Side-chain changes in a minibinder for a Methylobacterium phasin

The starting design was a helical minibinder of 79 residues, modelled against the helices of a phasin domain-containing protein from Methylobacterium. Every structure and outcome here was computed, and nothing was measured in a lab.

Target sequence: MSVKTSIPSGLSKVLDQAEGGLRTFVEVQRAAFDEMSERWQESDRAAAISDWLDSLEEVAEFLAECENSAI

Starting binder: EEEEEEEDEEDEELFEKLMNPDELYEPMEIIYRVVLEVTGGDPEVIKAYARFLSADDPDLDDMEKFMKVLLKALKKALS

Backbone model:
Amino acid sequence: MSVKTSIPSGLSKVLDQAEGGLRTFVEVQRAAFDEMSERWQESDRAAAISDWLDSLEEVAEFLAECENSAI
Amino acid sequence: EEEEEEEDEEDEELFEKLMNPDELYEPMEIIYRVVLEVTGGDPEVIKAYARFLSADDPDLDDMEKFMKVLLKALKKALS
């Protein structure tokens, strides 16, 4: 049984837009993260943000894989 | 006399910029639309969006939970 992706070509374009938006957001947030104090970066709040950014990056990476596979 | 308080104010201001979820709404809604089309209306995806919409002031946890549901559904549909 083959579970082949069946993404319509119109969806591939919007997936690319979503990937770009996620990567841009993560890049901006990580740059701002690096400007925060070391005290803040070691806080529980900073850890939660870092985990969230990692999760967004995983989503973007998966979207990129879908785009490469769905053609 | 305490510089620590000034640093805390600067950290809070920067944190507010980091926590600008408005910039995530567009990509999140695009992903939601795609997942619904690919899955044919997965009820878990619909419930997750309804849960997210019912939050008055969604926080990092709310957005993360919704995004994880979207990713899981997309991986299932495409694998």

The binder's first helix laid Leu14, Phe15 and Leu18 on a patch around the target's Met36 and Trp40. Its second followed the target from Leu11 to Phe25, and its fourth covered the target's Trp52, Val59 and Phe62.

The first trial, M19P+I31E, was predicted to bind far less strongly than the start, with no reliable pose. Binder Met19 had only grazed the target, whereas Ile31 had nestled against target Ala18, Leu22 and Leu63. Burying a charge there was probably costly, though proline may also have disturbed the first helix.

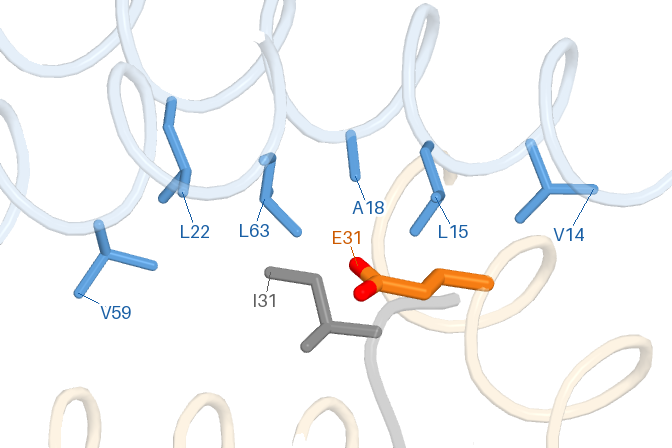
I31E near target Ala18, Leu22 and Leu63, with the old side chain gray, the new one orange and target residues blue. These views use one predicted model apiece and draw its polar contacts as dashes; the text follows the consensus of the predictions, so the two can differ.

As a variant of the start, L60M+K68E was modelled as an about equally effective binder and was not kept. Methionine at 60 held on to target Trp52 and reached Ile49, while position 68 lost a faint touch on target Ser55.

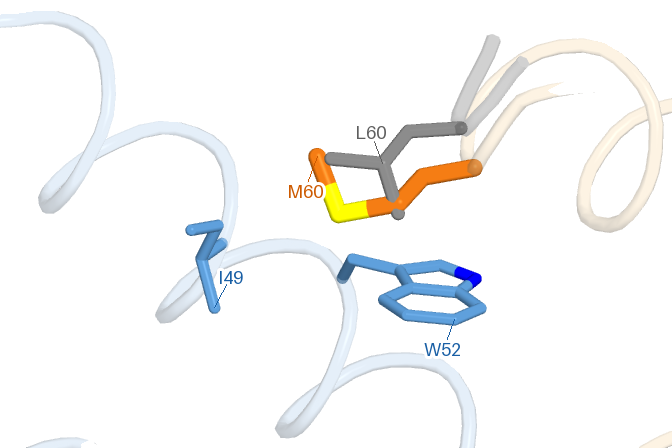
L60M beside target Ile49 and Trp52.

R33Q+L71V was predicted to improve binding, and it became the running best. The smaller valine still met target Val59 and Phe62, and position 33 had no lasting contact either way. A salt bridge appeared between binder Glu12 and target Arg45, but the changed positions offered no clear explanation.

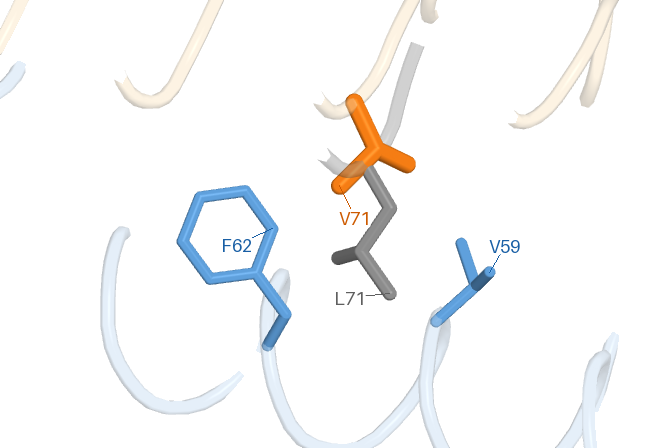
L71V beside target Val59 and Phe62.

Built from that design, L18Q+M67Q was by far the weaker binder in prediction and could not be placed with confidence. Binder Leu18 had rested on target Ala32, and Met67 on target Leu22 and Val59. Polar amides plausibly suited one or both of these greasy sites poorly.

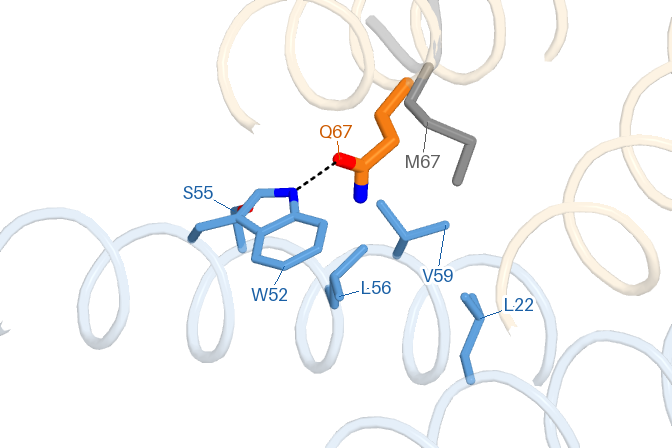
M67Q among target Leu22, Trp52, Leu56 and Val59.

With I30K+K75R, the modelled complex strengthened, and both changes were carried forward. Lysine kept isoleucine's contacts with target Val14 and Ala18 and added a hydrogen bond to Gln17. Its hydrocarbon stem and charged tip seemed suited to that mixed surface, though the arginine, still lying against target Phe62, may have contributed.

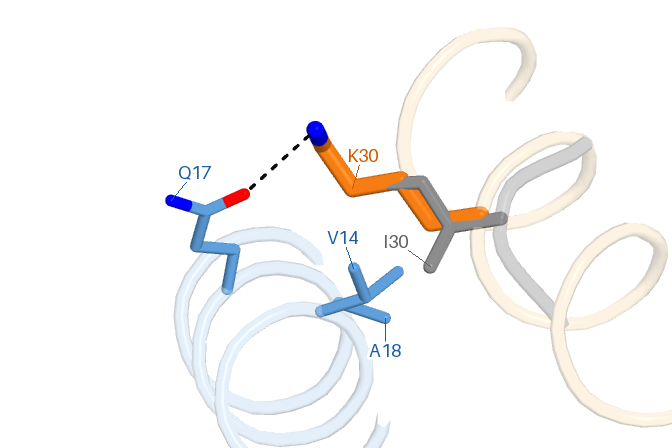
I30K beside target Val14, Gln17 and Ala18.

Changed by E37I+F66Y, the binder was expected to bind about as strongly, so the running best stood. Isoleucine leaned on target Leu11 as glutamate had, and neither aromatic ring at 66 engaged the target steadily.

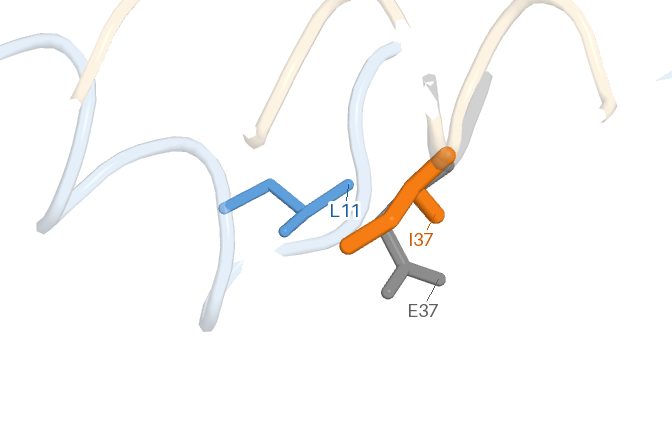
E37I beside target Leu11.

E7V+L24K gave a much weaker predicted binder than the running best, without a dependable pose. Binder Glu7 had touched target Arg39, and Leu24 had sat among target Phe25, Trp52 and Leu56. A lysine charge in that hydrophobic cluster was the likelier problem.

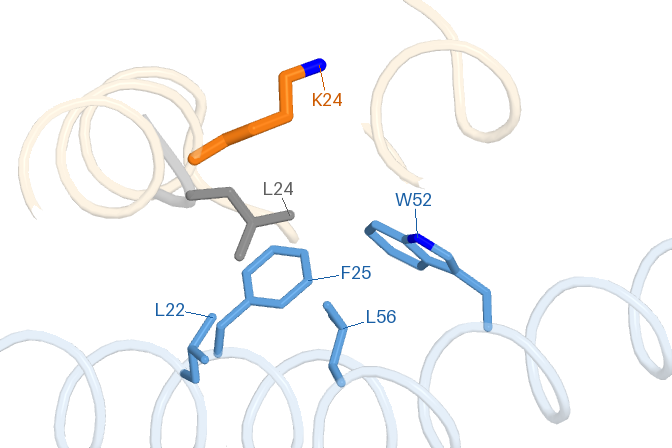
L24K laid onto the earlier design's pose, near target Phe25, Trp52 and Leu56.

E7D+L74E was expected to impair binding. The shorter aspartate let go of target Arg39. Binder Leu74 had contacted target Leu15, Phe62 and Cys66, but glutamate kept only Cys66, suggesting that a carboxylate was a poor cover for this nonpolar patch.

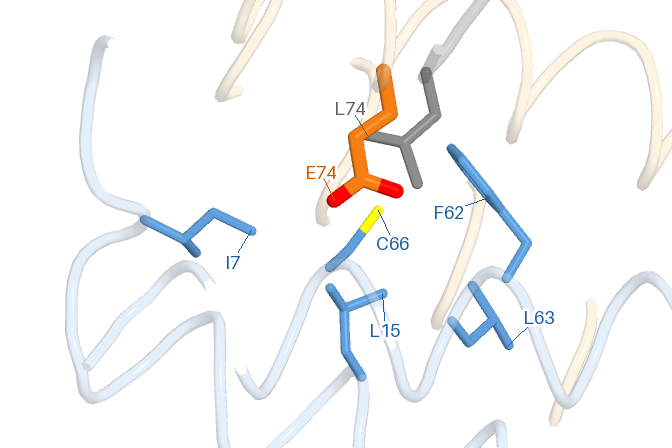
L74E near target Leu15, Phe62 and Cys66.

The E12P+L74P variant, built from the same running best, was computed to be far weaker and found no convincing placement. It removed binder Glu12's salt bridge to target Arg45 along with the leucine at 74. Both prolines also fell within helices, where their inability to donate a backbone hydrogen bond could have disrupted the fold.

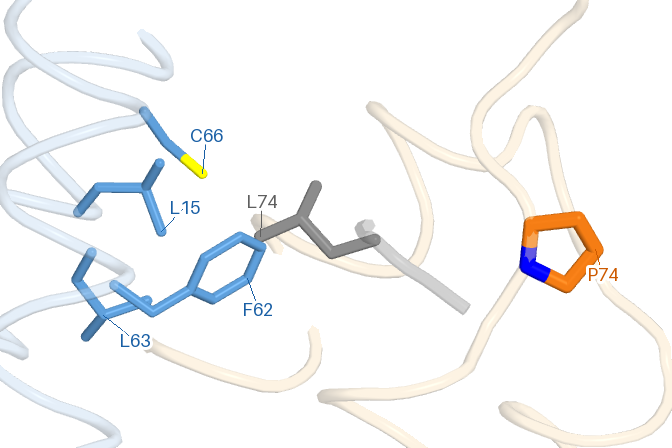
L74P laid onto the earlier design's pose, near target Leu15, Phe62 and Cys66.

After L18E+E64W, the predicted complex held about as before, and neither change was kept. Glutamate at 18 stayed on target Ala32 and made a backbone hydrogen bond to Gln29. Tryptophan extended position 64's reach from target Trp52 to Ser55, Leu56 and Val59. Both changes may have been neutral, or a gain may have offset a loss.

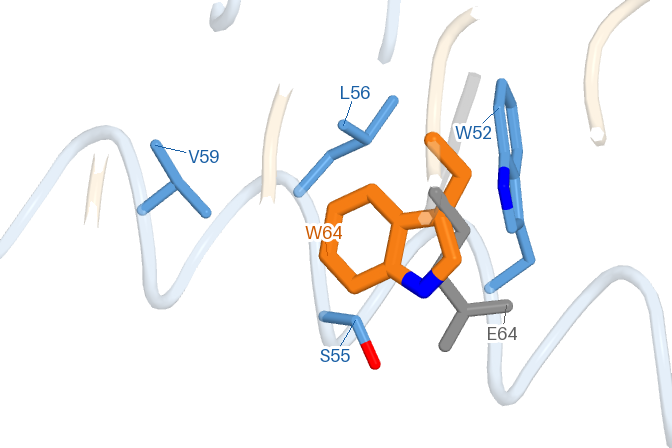
E64W beside target Trp52, Ser55, Leu56 and Val59.

Given E4D+E64S, the binder was predicted to bind about as strongly, leaving the running best in place. Position 4 traded a backbone hydrogen bond with target Arg39 for simple contact, and serine at 64 only brushed target Trp52. The glutamate's closer contact with that ring apparently mattered little.

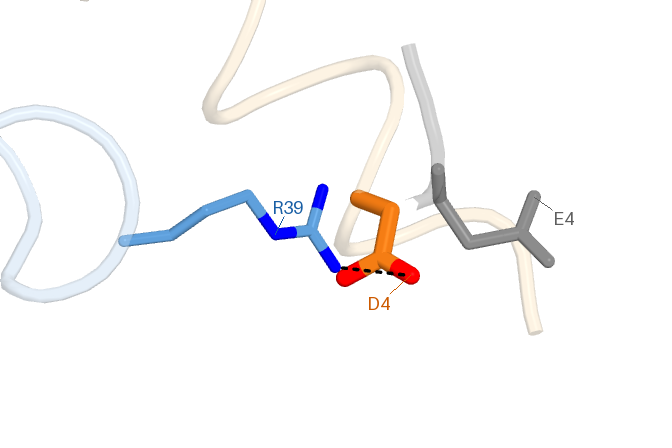
E4D beside target Arg39, with the old binder laid onto the new pose.

As a variant of the running best, E4L+E23G+L60I was a stronger predicted binder and replaced it. Position 4 lost its hydrogen bond to target Arg39, position 23 still skimmed target Phe25, and position 60 stayed on target Trp52. These contacts did not explain the gain, although new hydrogen bonds from binder Glu7 and Asp11 to Ser37 in a target loop may have helped.

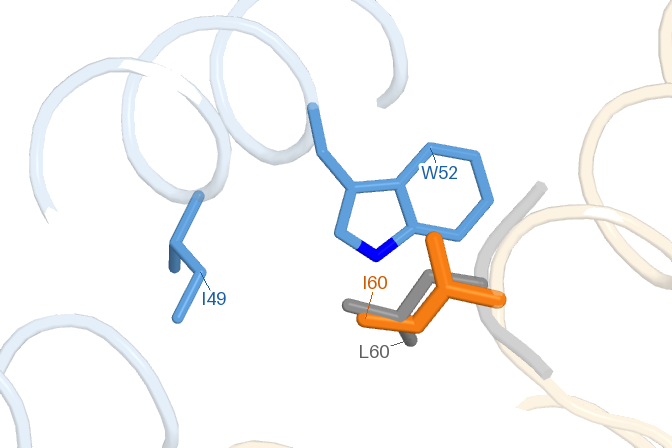
L60I near target Ile49 and Trp52.

F15Y+Y49K was computed to improve binding, and the pair was carried forward. Tyrosine at 15 kept phenylalanine's contacts with target Trp40, Arg45 and Ile49, and binder Glu12 regained its salt bridge to that arginine. A ring with a hydroxyl may suit this partly charged site. Binder position 49, in the third helix, had no steady target contact before or after, but could have acted indirectly.

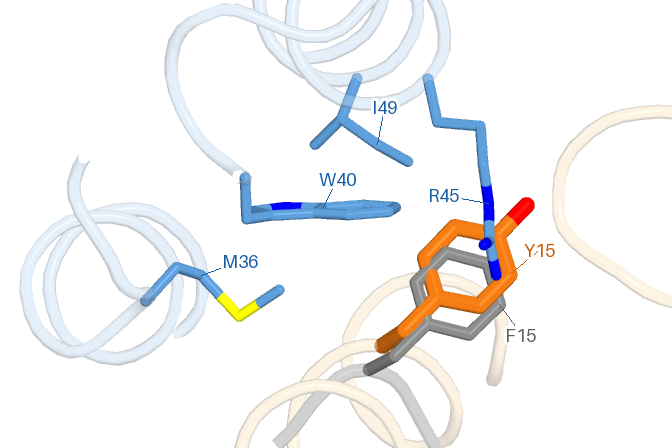
F15Y among target Trp40, Arg45 and Ile49.

Built from that design, P21L+I31L was the stronger binder in the model and became the running best. Leucine at 21 lightly touched target Phe25 and Trp52, where proline had made no steady contact. Position 31 kept target Leu63 but lost Ala18. The contacts gave little reason for a gain, so perhaps leucine's preference for helices steadied the binder's second helix.

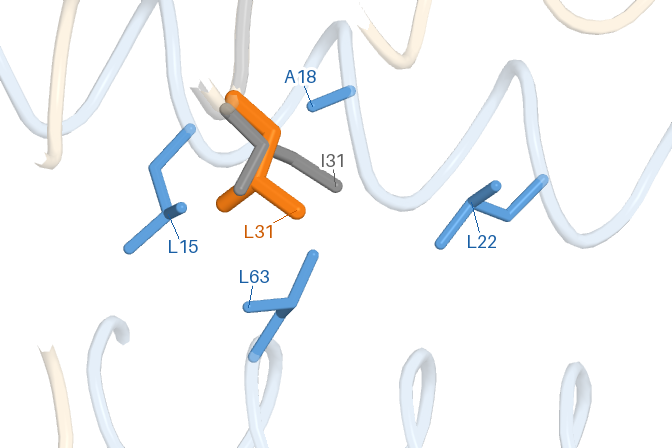
I31L near target Ala18, Leu22 and Leu63.

Owing to L21Y+R75M, the predicted complex weakened. Tyrosine grazed the same target rings as leucine, and methionine replaced arginine against target Phe62. The cost may have been indirect, since binder Leu18 lost its backbone hydrogen bond to target Gln29 and binder Leu24 slipped off target Leu56.

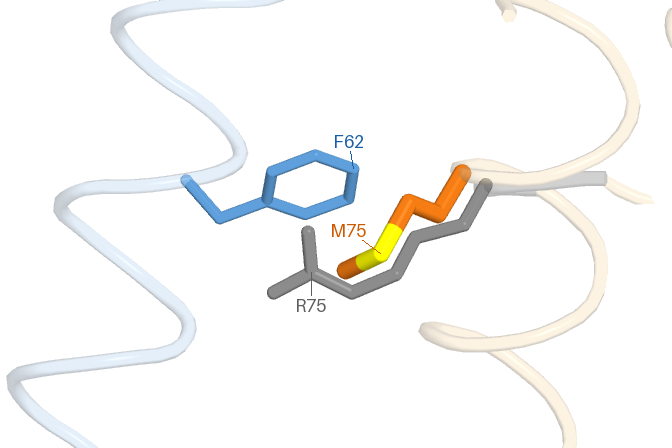
R75M beside target Phe62.

Carrying L18F+P27D, the binder was expected to bind far less strongly. Phenylalanine kept leucine's neighbors and added target Met36, but the backbone hydrogen bond to target Gln29 disappeared. Aspartate took proline's place against target Ala18, Gly21 and Leu22, which offer no countercharge. That mismatch, crowding by the larger ring, or both could explain the drop.

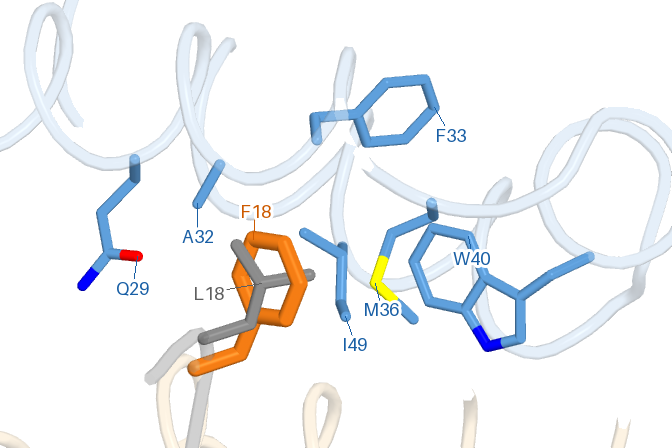
L18F among target Gln29, Phe33, Met36 and Trp40.

L14R+Y15D made a weaker predicted binder than the running best. Arginine formed a salt bridge with target Glu35, and aspartate formed one with target Arg45. However, position 14 left target Ala32 and position 15 left target Trp40, so the new charge pairs apparently did not repay the lost nonpolar packing.

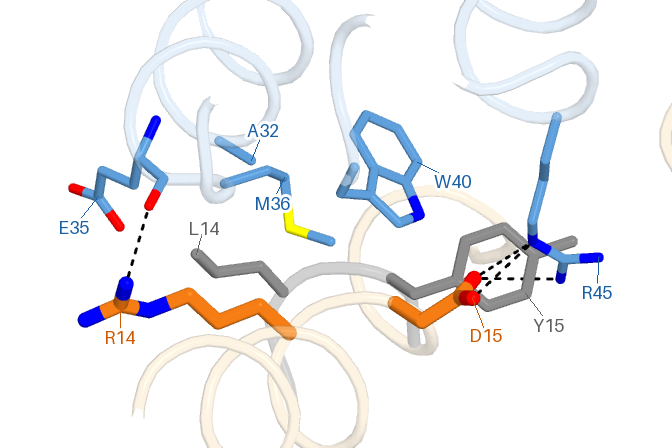
L14R+Y15D near target Ala32, Glu35, Trp40 and Arg45.

E7L+L14I+G23P was predicted to make little difference to binding and was not kept. Position 7 moved from target Ser37 to Trp40, isoleucine at 14 preserved leucine's contacts, and proline sat more firmly than glycine on target Phe25. The same Gln29 and Leu56 contacts on the target were lost as with L21Y+R75M, so those losses need not lower predicted binding.

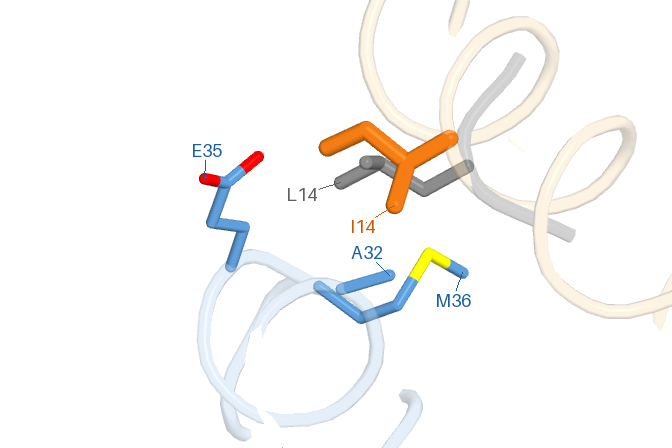
L14I beside target Ala32, Glu35 and Met36.

The overall best design combined R33Q+L71V, I30K+K75R, E4L+E23G+L60I, F15Y+Y49K and P21L+I31L. It had a confidently modelled interface and was predicted to bind far better than the start.

Final binder: EEELEEEDEEDEELYEKLMNLDGLYEPMEKLYQVVLEVTGGDPEVIKAKARFLSADDPDIDDMEKFMKVLVKALRKALS

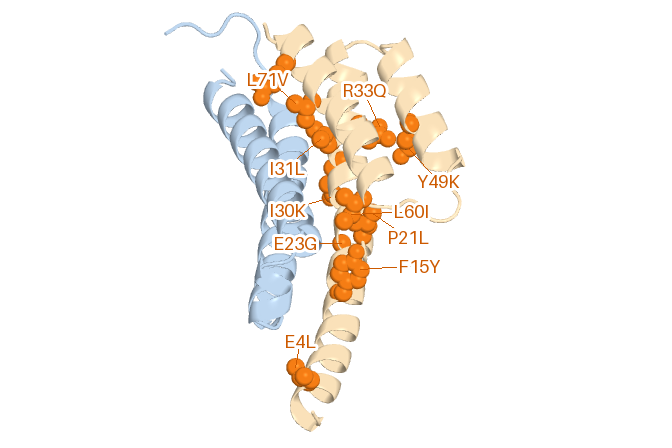
The final complex, with the target pale blue, the binder pale orange and side chains that differ from the start as orange spheres.

Because changes always came in groups, preferences at single positions remained inferences. The predictions favored a hydrophobic face across three binder helices. In the first, that meant leucine or isoleucine at 14 near target Met36, with an aromatic ring at 15 and leucine at 18 against target Trp40. In the second, it meant nonpolar residues at 24, 27 and 31. In the fourth, Met67, Val71 and Leu74 covered the target around Val59 and Phe62, while positions 60 and 64 tolerated some variety.

Polar groups were favored where they had partners and packing survived, as with binder Lys30 at target Gln17 and binder Asp11 at target Ser37. The predictions went against variants that put charge at 24, 27, 31 or 74, paired glutamines at 18 and 67, or traded packing at 14 and 15 for salt bridges. They also disfavored those with proline at 12, 19 or 74, although proline was tolerated at 23 and retained at 27.